# Design review: a nanobody against an Rha family transcriptional regulator

The target was an Rha family transcriptional regulator from Enterobacterales.

Target sequence: MTMQSNNIDLMNDKLVDMVFITEFTGLSDKWFYKLISEGKFPKPIKLGRSSRWKESELKEWLYERIEQSRL

Starting nanobody, numbered sequentially along the chain: QVQLVESGGGLVQAGGSLRLSCAASGSISGILFMGWYRQAPGKERELVAAILRRHDFTYYADSVKGRFTISRDNAKNTVYLQMNSLKPEDTAVYYCAALTAEGDDDYWGQGTQVTVSS

Predicted starting complex, target first:
Amino acid sequence: MTMQSNNIDLMNDKLVDMVFITEFTGLSDKWFYKLISEGKFPKPIKLGRSSRWKESELKEWLYERIEQSRL
Amino acid sequence: QVQLVESGGGLVQAGGSLRLSCAASGSISGILFMGWYRQAPGKERELVAAILRRHDFTYYADSVKGRFTISRDNAKNTVYLQMNSLKPEDTAVYYCAALTAEGDDDYWGQGTQVTVSS
């Protein structure tokens, strides 16, 4: 029996909400909704009336902010 | 408006250590990251290390991983770059930066020279 588990990677893509994002970044939700409207932050995954993002999208956005701050 | 005051640069022998400091003042609530860039003569400015203002999410360039450590003191609105095992290729002007979510309002210090002699 060969147990080749890729299941560990599944835990890296959990969904987060705006409360998590604001606590993680220290920025208000109004900042993120403005950024979404300007195309500068990923659009949410809509789950009915709820908005979710992949945690990996948040981290990728953070890395992009660092990269794009270069002159 | 954010003002950044850098200190701690200088001349050091290879293998030595320096600690850079950057104190931020003004309207800091919109700052997402604080961090350090460096620019060597004839090269483009490169990111060295960054840290989220509110959390311990950090970034390091591959060239400095394991040798440099970024940290912060939120009571003083200050970030530090501890630079150990310095190499001549670390010679550069080091710039403190305060990075906003949009990038339009990024703030930069004046730069501090770090020179590592062999």

All structures and effects on binding were computational predictions, and none was measured.

## Step 1: Leu32Ser and Leu52Asn

With Leu32Ser in CDR1 and Leu52Asn in CDR2, the binder was predicted to bind more loosely than the starting design, which remained the template (the best design so far). Binder Leu32 had rested against target Thr25, Leu27, Trp61, Leu62 and Arg65, and binder Leu52 against target Phe24 and Leu62. The variant could not be placed reliably. Small polar side chains probably suited this largely hydrophobic surface poorly, though neither swap was isolated.

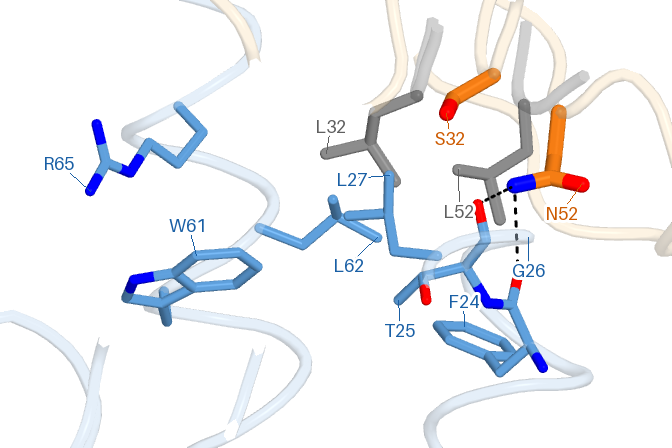
Leu32Ser and Leu52Asn, with old side chains in gray, new ones in orange, and target residues including Phe24, Leu27, Trp61 and Leu62 in blue. Here and below, any dashes link polar atoms that lie close in one sampled model; the text follows the consensus of the predictions, so the two can differ.

## Step 2: Leu52Arg

Following Leu52Arg in CDR2, predicted affinity decreased relative to the template, and the swap was dropped. No dependable pose emerged for the variant. The leucine had lain against target Phe24 and Leu62, which likely offered little compensation for stripping water from a long, charged side chain.

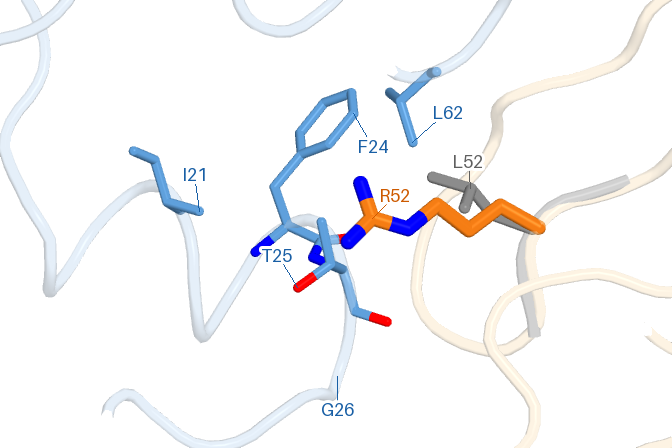
Leu52Arg laid onto the template's pose, near target Ile21, Phe24 and Leu62.

## Step 3: Glu102Arg

For the Glu102Arg variant in CDR3, the computed verdict was an equivalent binder, so the template stood. The glutamate had touched target Trp31 and Leu35 and formed a salt bridge with Lys34, while lying near the like charge of Glu38. Arginine kept Trp31, lost Leu35 and paired with Glu38, but lay near the target's positive Lys34 and Lys40. Elsewhere, binder Arg45 reached target Leu71, and binder Ala50 reached target Ile66. On this patch of mixed charge, either sign apparently brought both attraction and repulsion.

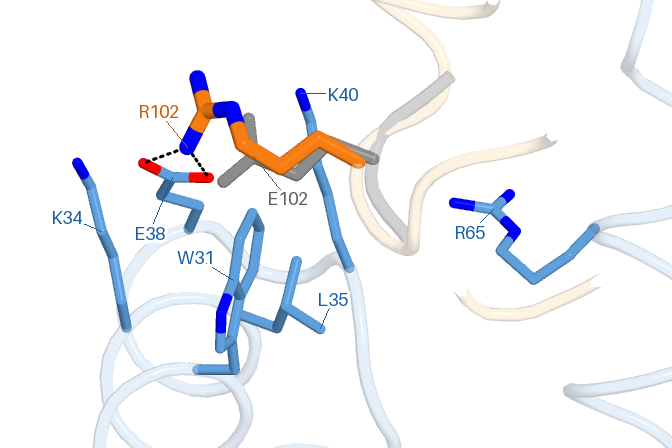
Glu102Arg beside target Trp31, Lys34, Glu38 and Lys40.

## Step 4: Phe33Glu

With Phe33Glu in CDR1, the binder underperformed the template in the prediction, and phenylalanine was retained. Its ring had covered target Leu62 and Ile66, whereas the variant's position on the target was uncertain. The likely cost was exchanging a broad nonpolar face for a carboxylate that those aliphatic side chains could not satisfy.

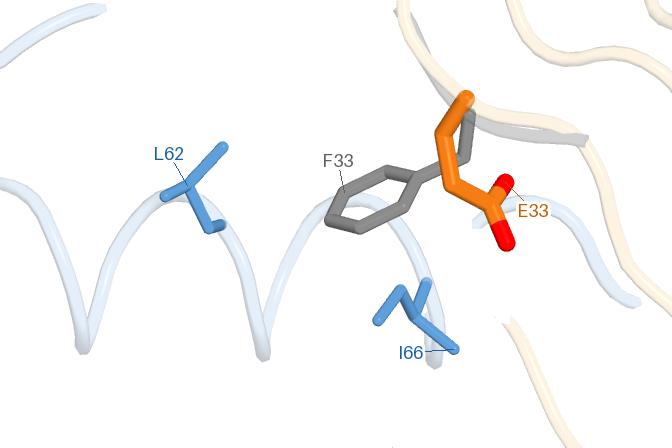
Phe33Glu laid onto the template's pose, beside target Leu62 and Ile66.

## Step 5: Gly103Pro

The binder was altered by Gly103Pro in CDR3, and its predicted grip tightened. Glycine had only grazed target Arg65, while proline settled against both Arg65 and Gln68. Binder Glu102 gained a salt bridge to target Lys40, and target Ser69 exchanged its hydrogen bond with binder Tyr37 for one with binder Asp106. The proline ring added contact surface and may also have stiffened the loop in a useful shape. This variant became the template.

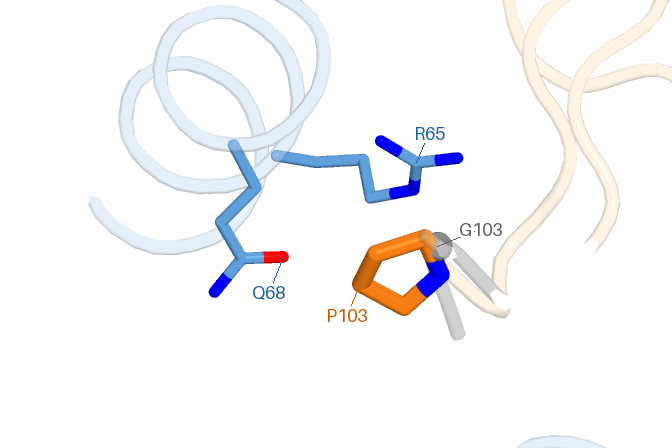
Gly103Pro beside target Arg65 and Gln68.

## Step 6: Leu32Tyr and Phe57Met

Carrying Leu32Tyr in CDR1 and Phe57Met in CDR2, the binder was expected to bind far more loosely than the template. Binder Leu32 had fitted among target Thr25, Leu27, Trp61 and Leu62, and binder Phe57 had met target Phe24, Lys59, Leu62 and Tyr63. No trustworthy arrangement was found for the variant. Tyrosine may have been too bulky, or flexible methionine a poor substitute for a flat ring, but the effects could not be separated. Neither swap was kept.

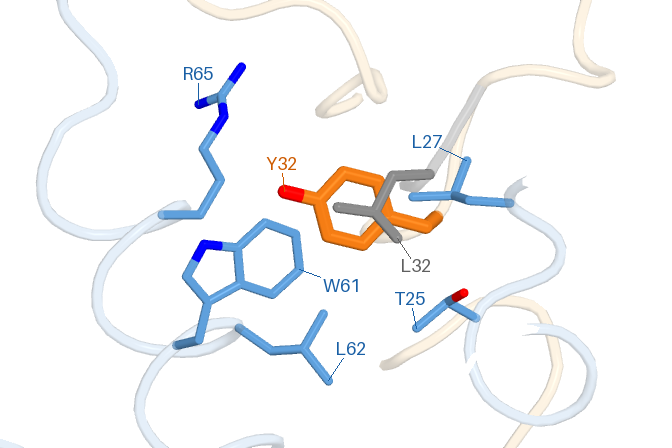
Leu32Tyr among target Thr25, Leu27, Trp61 and Leu62.

## Step 7: Ala50Val

After Ala50Val in CDR2, modelled affinity increased over the template. Alanine had scarcely reached target Ile66, and the branched valine made full contact, plausibly filling a small hydrophobic gap. Binder Arg45 also met target Arg70. The gain came even though binder Phe57 lost target Lys59, and binder Glu102 lost its salt bridge to target Lys34 and its backbone hydrogen bond to target Arg65. Val50 was carried forward.

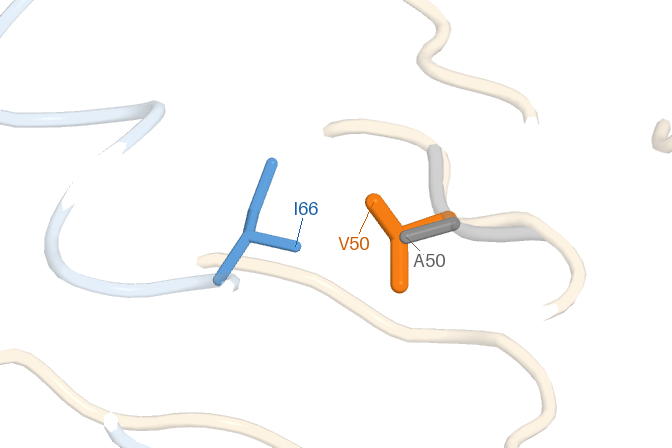
Ala50Val beside target Ile66.

## Step 8: Ala101Val

The Ala101Val variant in CDR3 came out as an equivalent binder in the prediction. Alanine had touched target Trp31 and Trp61. Valine kept both and added Leu35, but neighboring binder Glu102 lost its contact with target Trp31. The extra bulk seemed to redistribute the packing without improving it, and the template was unchanged.

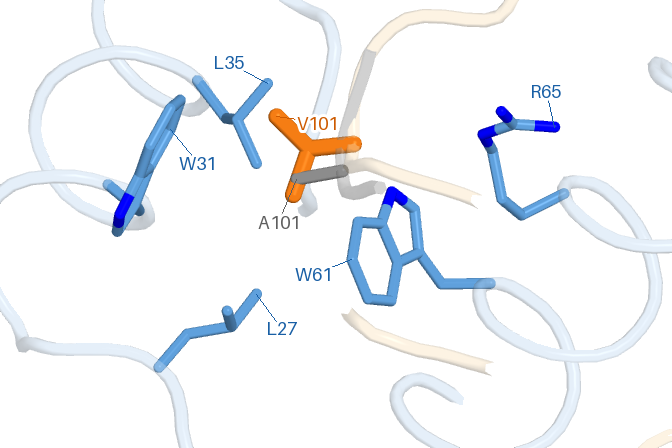
Ala101Val near target Trp31, Leu35 and Trp61.

## Step 9: Glu102Tyr

With Glu102Tyr in place in CDR3, the binder was predicted to outperform the template. Glutamate had touched target Trp31 and paired with Lys40, but sat close to the negative Glu38. Tyrosine gave up the salt bridge, spread across target Trp31, Lys34, Leu35 and Glu38, and hydrogen bonded to Glu38. Binder Ala101 gained target Leu35, while binder Arg45 lost target Arg70.

A neutral ring with a hydroxyl probably suited this helix because it covered nonpolar surface while avoiding the repulsion that both glutamate and arginine had met. Tyr102 joined the template.

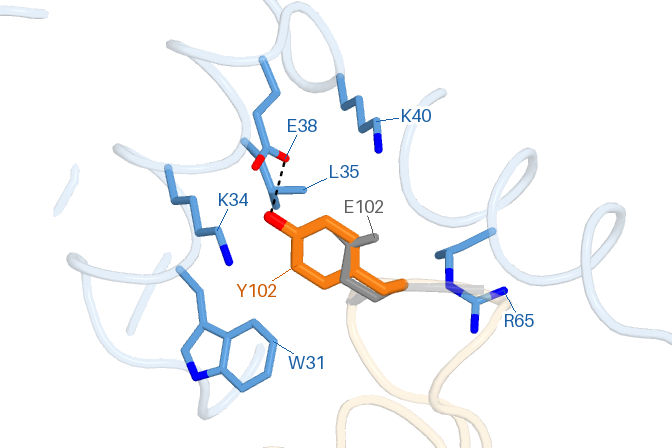
Glu102Tyr beside target Trp31, Lys34, Leu35 and Glu38.

## Step 10: Ala101Val

The binder was again altered by Ala101Val, now next to Tyr102, and its computed grip stayed about as it was. Alanine already reached target Trp31, Leu35 and Trp61, so valine found no new partner. Binder Leu52 gained target Leu62, but binder Tyr102 and Trp108 lost target Lys34 and Ser69, respectively. The larger side chain again appeared merely tolerated, and alanine stayed.

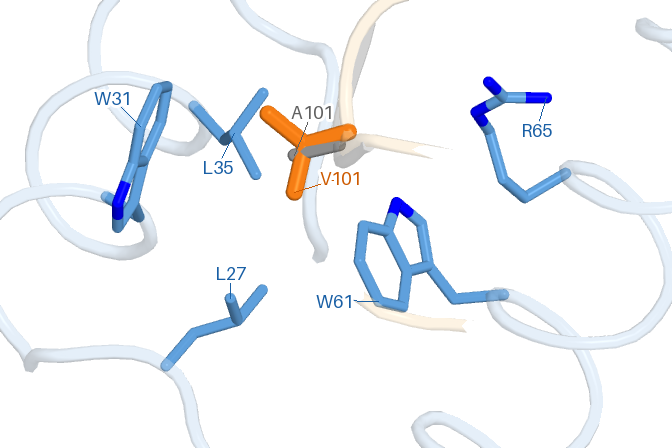
Ala101Val among target Leu27, Trp31, Leu35 and Trp61.

## Step 11: Tyr59His and Asp106Phe

With Tyr59His in CDR2 and Asp106Phe in CDR3, the binder was predicted to hold the target far more loosely than the template did. Binder Tyr59 had leaned on target Tyr63 and Ile66, while binder Asp106 had made a salt bridge to target Arg65 and a hydrogen bond to target Ser69. The variant's binding geometry was unresolved. Histidine offered a smaller, more polar ring, and phenylalanine could reproduce neither of the aspartate's bonds. Either could have contributed, and both were discarded.

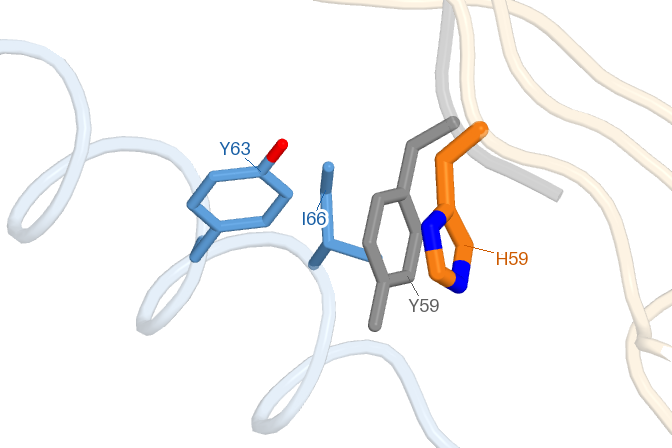
Tyr59His beside target Tyr63 and Ile66.

## Step 12: His55Trp

Following His55Trp in CDR2, computed affinity fell below that of the template, which kept its histidine. Both rings touched only target Phe24. Binder Arg54 gained target Thr25, and binder Tyr102 lost target Lys34. The larger ring found no additional partner, but these contacts did not clearly explain the decline.

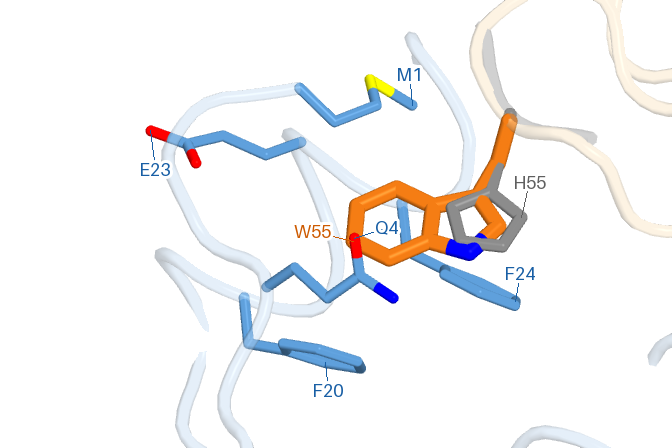
His55Trp near target Phe20, Glu23 and Phe24.

## Step 13: Leu32Asp and Pro103Val

For Leu32Asp in CDR1 together with Pro103Val in CDR3, the predicted verdict was a severely impaired binder. Binder Leu32 had nestled against target Thr25, Leu27, Trp61 and Leu62, and binder Pro103 against target Arg65 and Gln68. The new complex was too uncertain to read contacts from. A charge facing the hydrophobic patch and the loss of proline's backbone restraint were both plausible causes. The template stood.

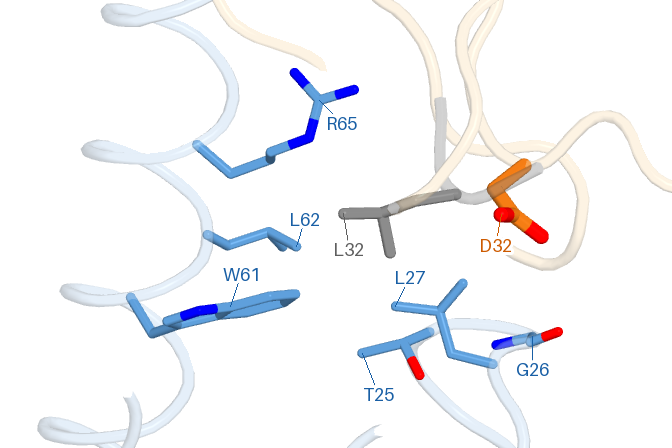
Leu32Asp among target Thr25, Leu27, Trp61 and Leu62.

## Step 14: Asp106Tyr

With Asp106Tyr in CDR3, the modelled binder fell far short of the template, and the swap was rejected. Tyrosine still touched target Ser69, but the hydrogen bond to it and the salt bridge to target Arg65 were gone. Binder Leu99 and Trp108 also lost target Ser69, and binder Tyr102 lost target Lys34, although binder Leu52 gained target Leu62. This single swap suggested that the small acidic side chain anchored CDR3, and that its removal could have mattered in step 11 too.

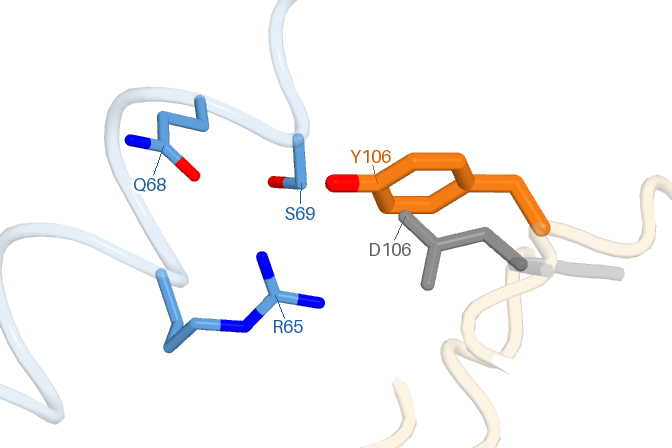
Asp106Tyr beside target Arg65, Gln68 and Ser69.

## Step 15: His55Lys and Tyr102Arg

The binder was altered by His55Lys in CDR2 and Tyr102Arg in CDR3, and its predicted grip loosened. Lysine preserved the contact with target Phe24. Arginine kept target Trp31, formed a salt bridge with Glu38 and made a backbone hydrogen bond to Arg65, but it gave up tyrosine's broader packing and approached the positive Lys34 and Lys40. Binder Ala101 lost target Leu35, while binder Arg54 gained target Thr25. The contacts changed most around binder position 102, although a cost from Lys55 could not be excluded. Neither swap was kept.

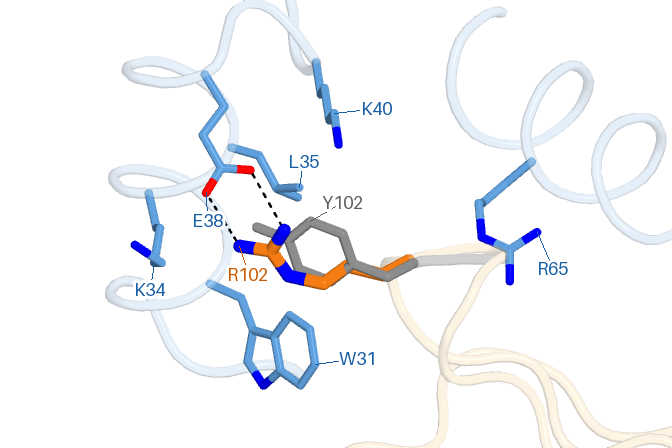
Tyr102Arg near target Trp31, Lys34, Glu38 and Lys40.

## Step 16: Gly30Tyr

Carrying Gly30Tyr in CDR1, the binder was expected to bind much like the template. Glycine had only brushed target Leu27 and Trp31. Tyrosine lay against Trp31, and binder Arg45 gained packing on target Arg70 and a hydrogen bond to its backbone. However, binder Ala101 lost target Trp31, and binder Tyr102 lost target Lys34. Gains and losses apparently balanced, and glycine stayed.

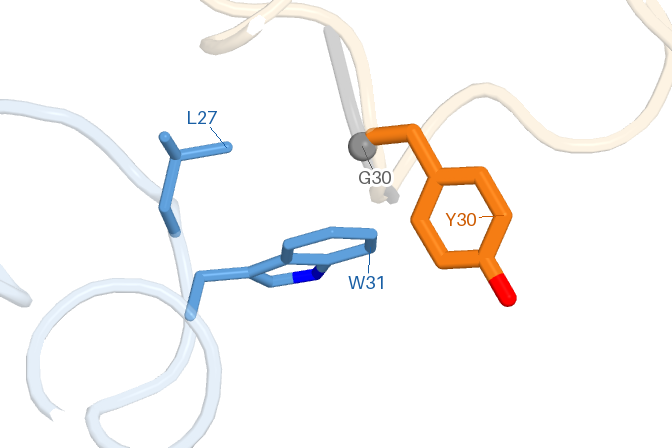
Gly30Tyr beside target Leu27 and Trp31.

## Step 17: Arg54Val and Asp104Glu

Following Arg54Val in CDR2 and Asp104Glu in CDR3, predicted affinity increased over the template, and both swaps were kept. Arginine had touched target Gly26, whereas valine covered both Thr25 and Gly26. Neither acid at binder position 104 held a consistent target contact, and binder Ala101 lost target Leu35. A compact side chain may have fitted the target loop better, but neither swap was tried alone, so the credit belonged to the pair.

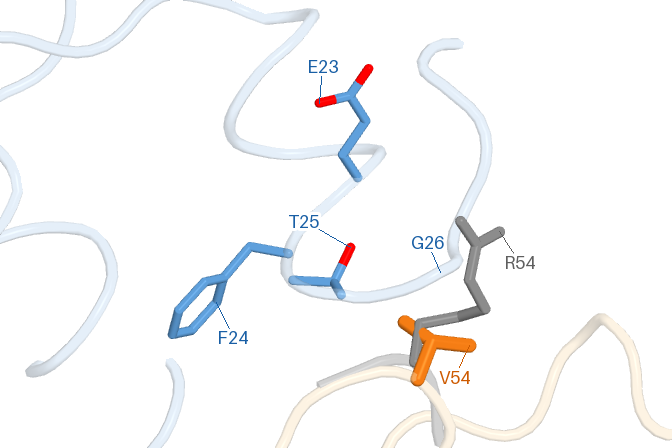
Arg54Val near target Phe24, Thr25 and Gly26.

## The resulting design

The best design came from step 17 and carried Ala50Val, Arg54Val, Glu102Tyr, Gly103Pro and Asp104Glu. It was predicted to bind far better than the starting nanobody, with a confidently modelled interface.

Final sequence: QVQLVESGGGLVQAGGSLRLSCAASGSISGILFMGWYRQAPGKERELVAVILRVHDFTYYADSVKGRFTISRDNAKNTVYLQMNSLKPEDTAVYYCAALTAYPEDDYWGQGTQVTVSS

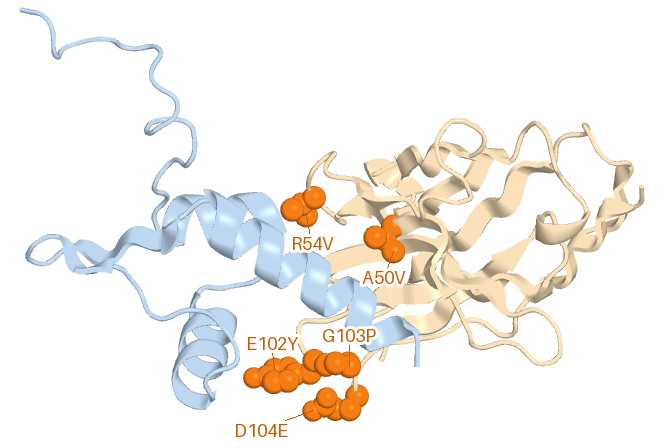
The whole final complex, with the target in pale blue, the binder in pale orange and the side chains that differ from the start as orange spheres.

## What this target wanted from a binder

The predictions favored hydrophobic cover over target Phe24, Leu27, Trp61, Leu62, Tyr63 and Ile66. Binder Leu32, Phe33, Leu52, Phe57 and Tyr59 supplied it, and Val50 extended it. Charged replacements at binder positions 33 and 52 were disfavored. Every variant that changed Leu32, Phe57 or Tyr59 also lost ground, though always with another swap present.

In CDR3, the predictions favored Asp106 for its bonds to target Arg65 and Ser69, Pro103 against target Arg65 and Gln68, and a neutral, hydrogen-bonding aromatic, Tyr102, across target Trp31, Leu35 and Glu38. In CDR2, compact Val54 beside target Thr25 and Gly26 was favored in combination with binder Glu104.

Extra bulk at binder positions 30 and 101 brought no predicted benefit. The choices to avoid were polar or charged side chains on the hydrophobic patch, tryptophan at binder position 55, an aromatic in place of Asp106, and either charge in place of Tyr102.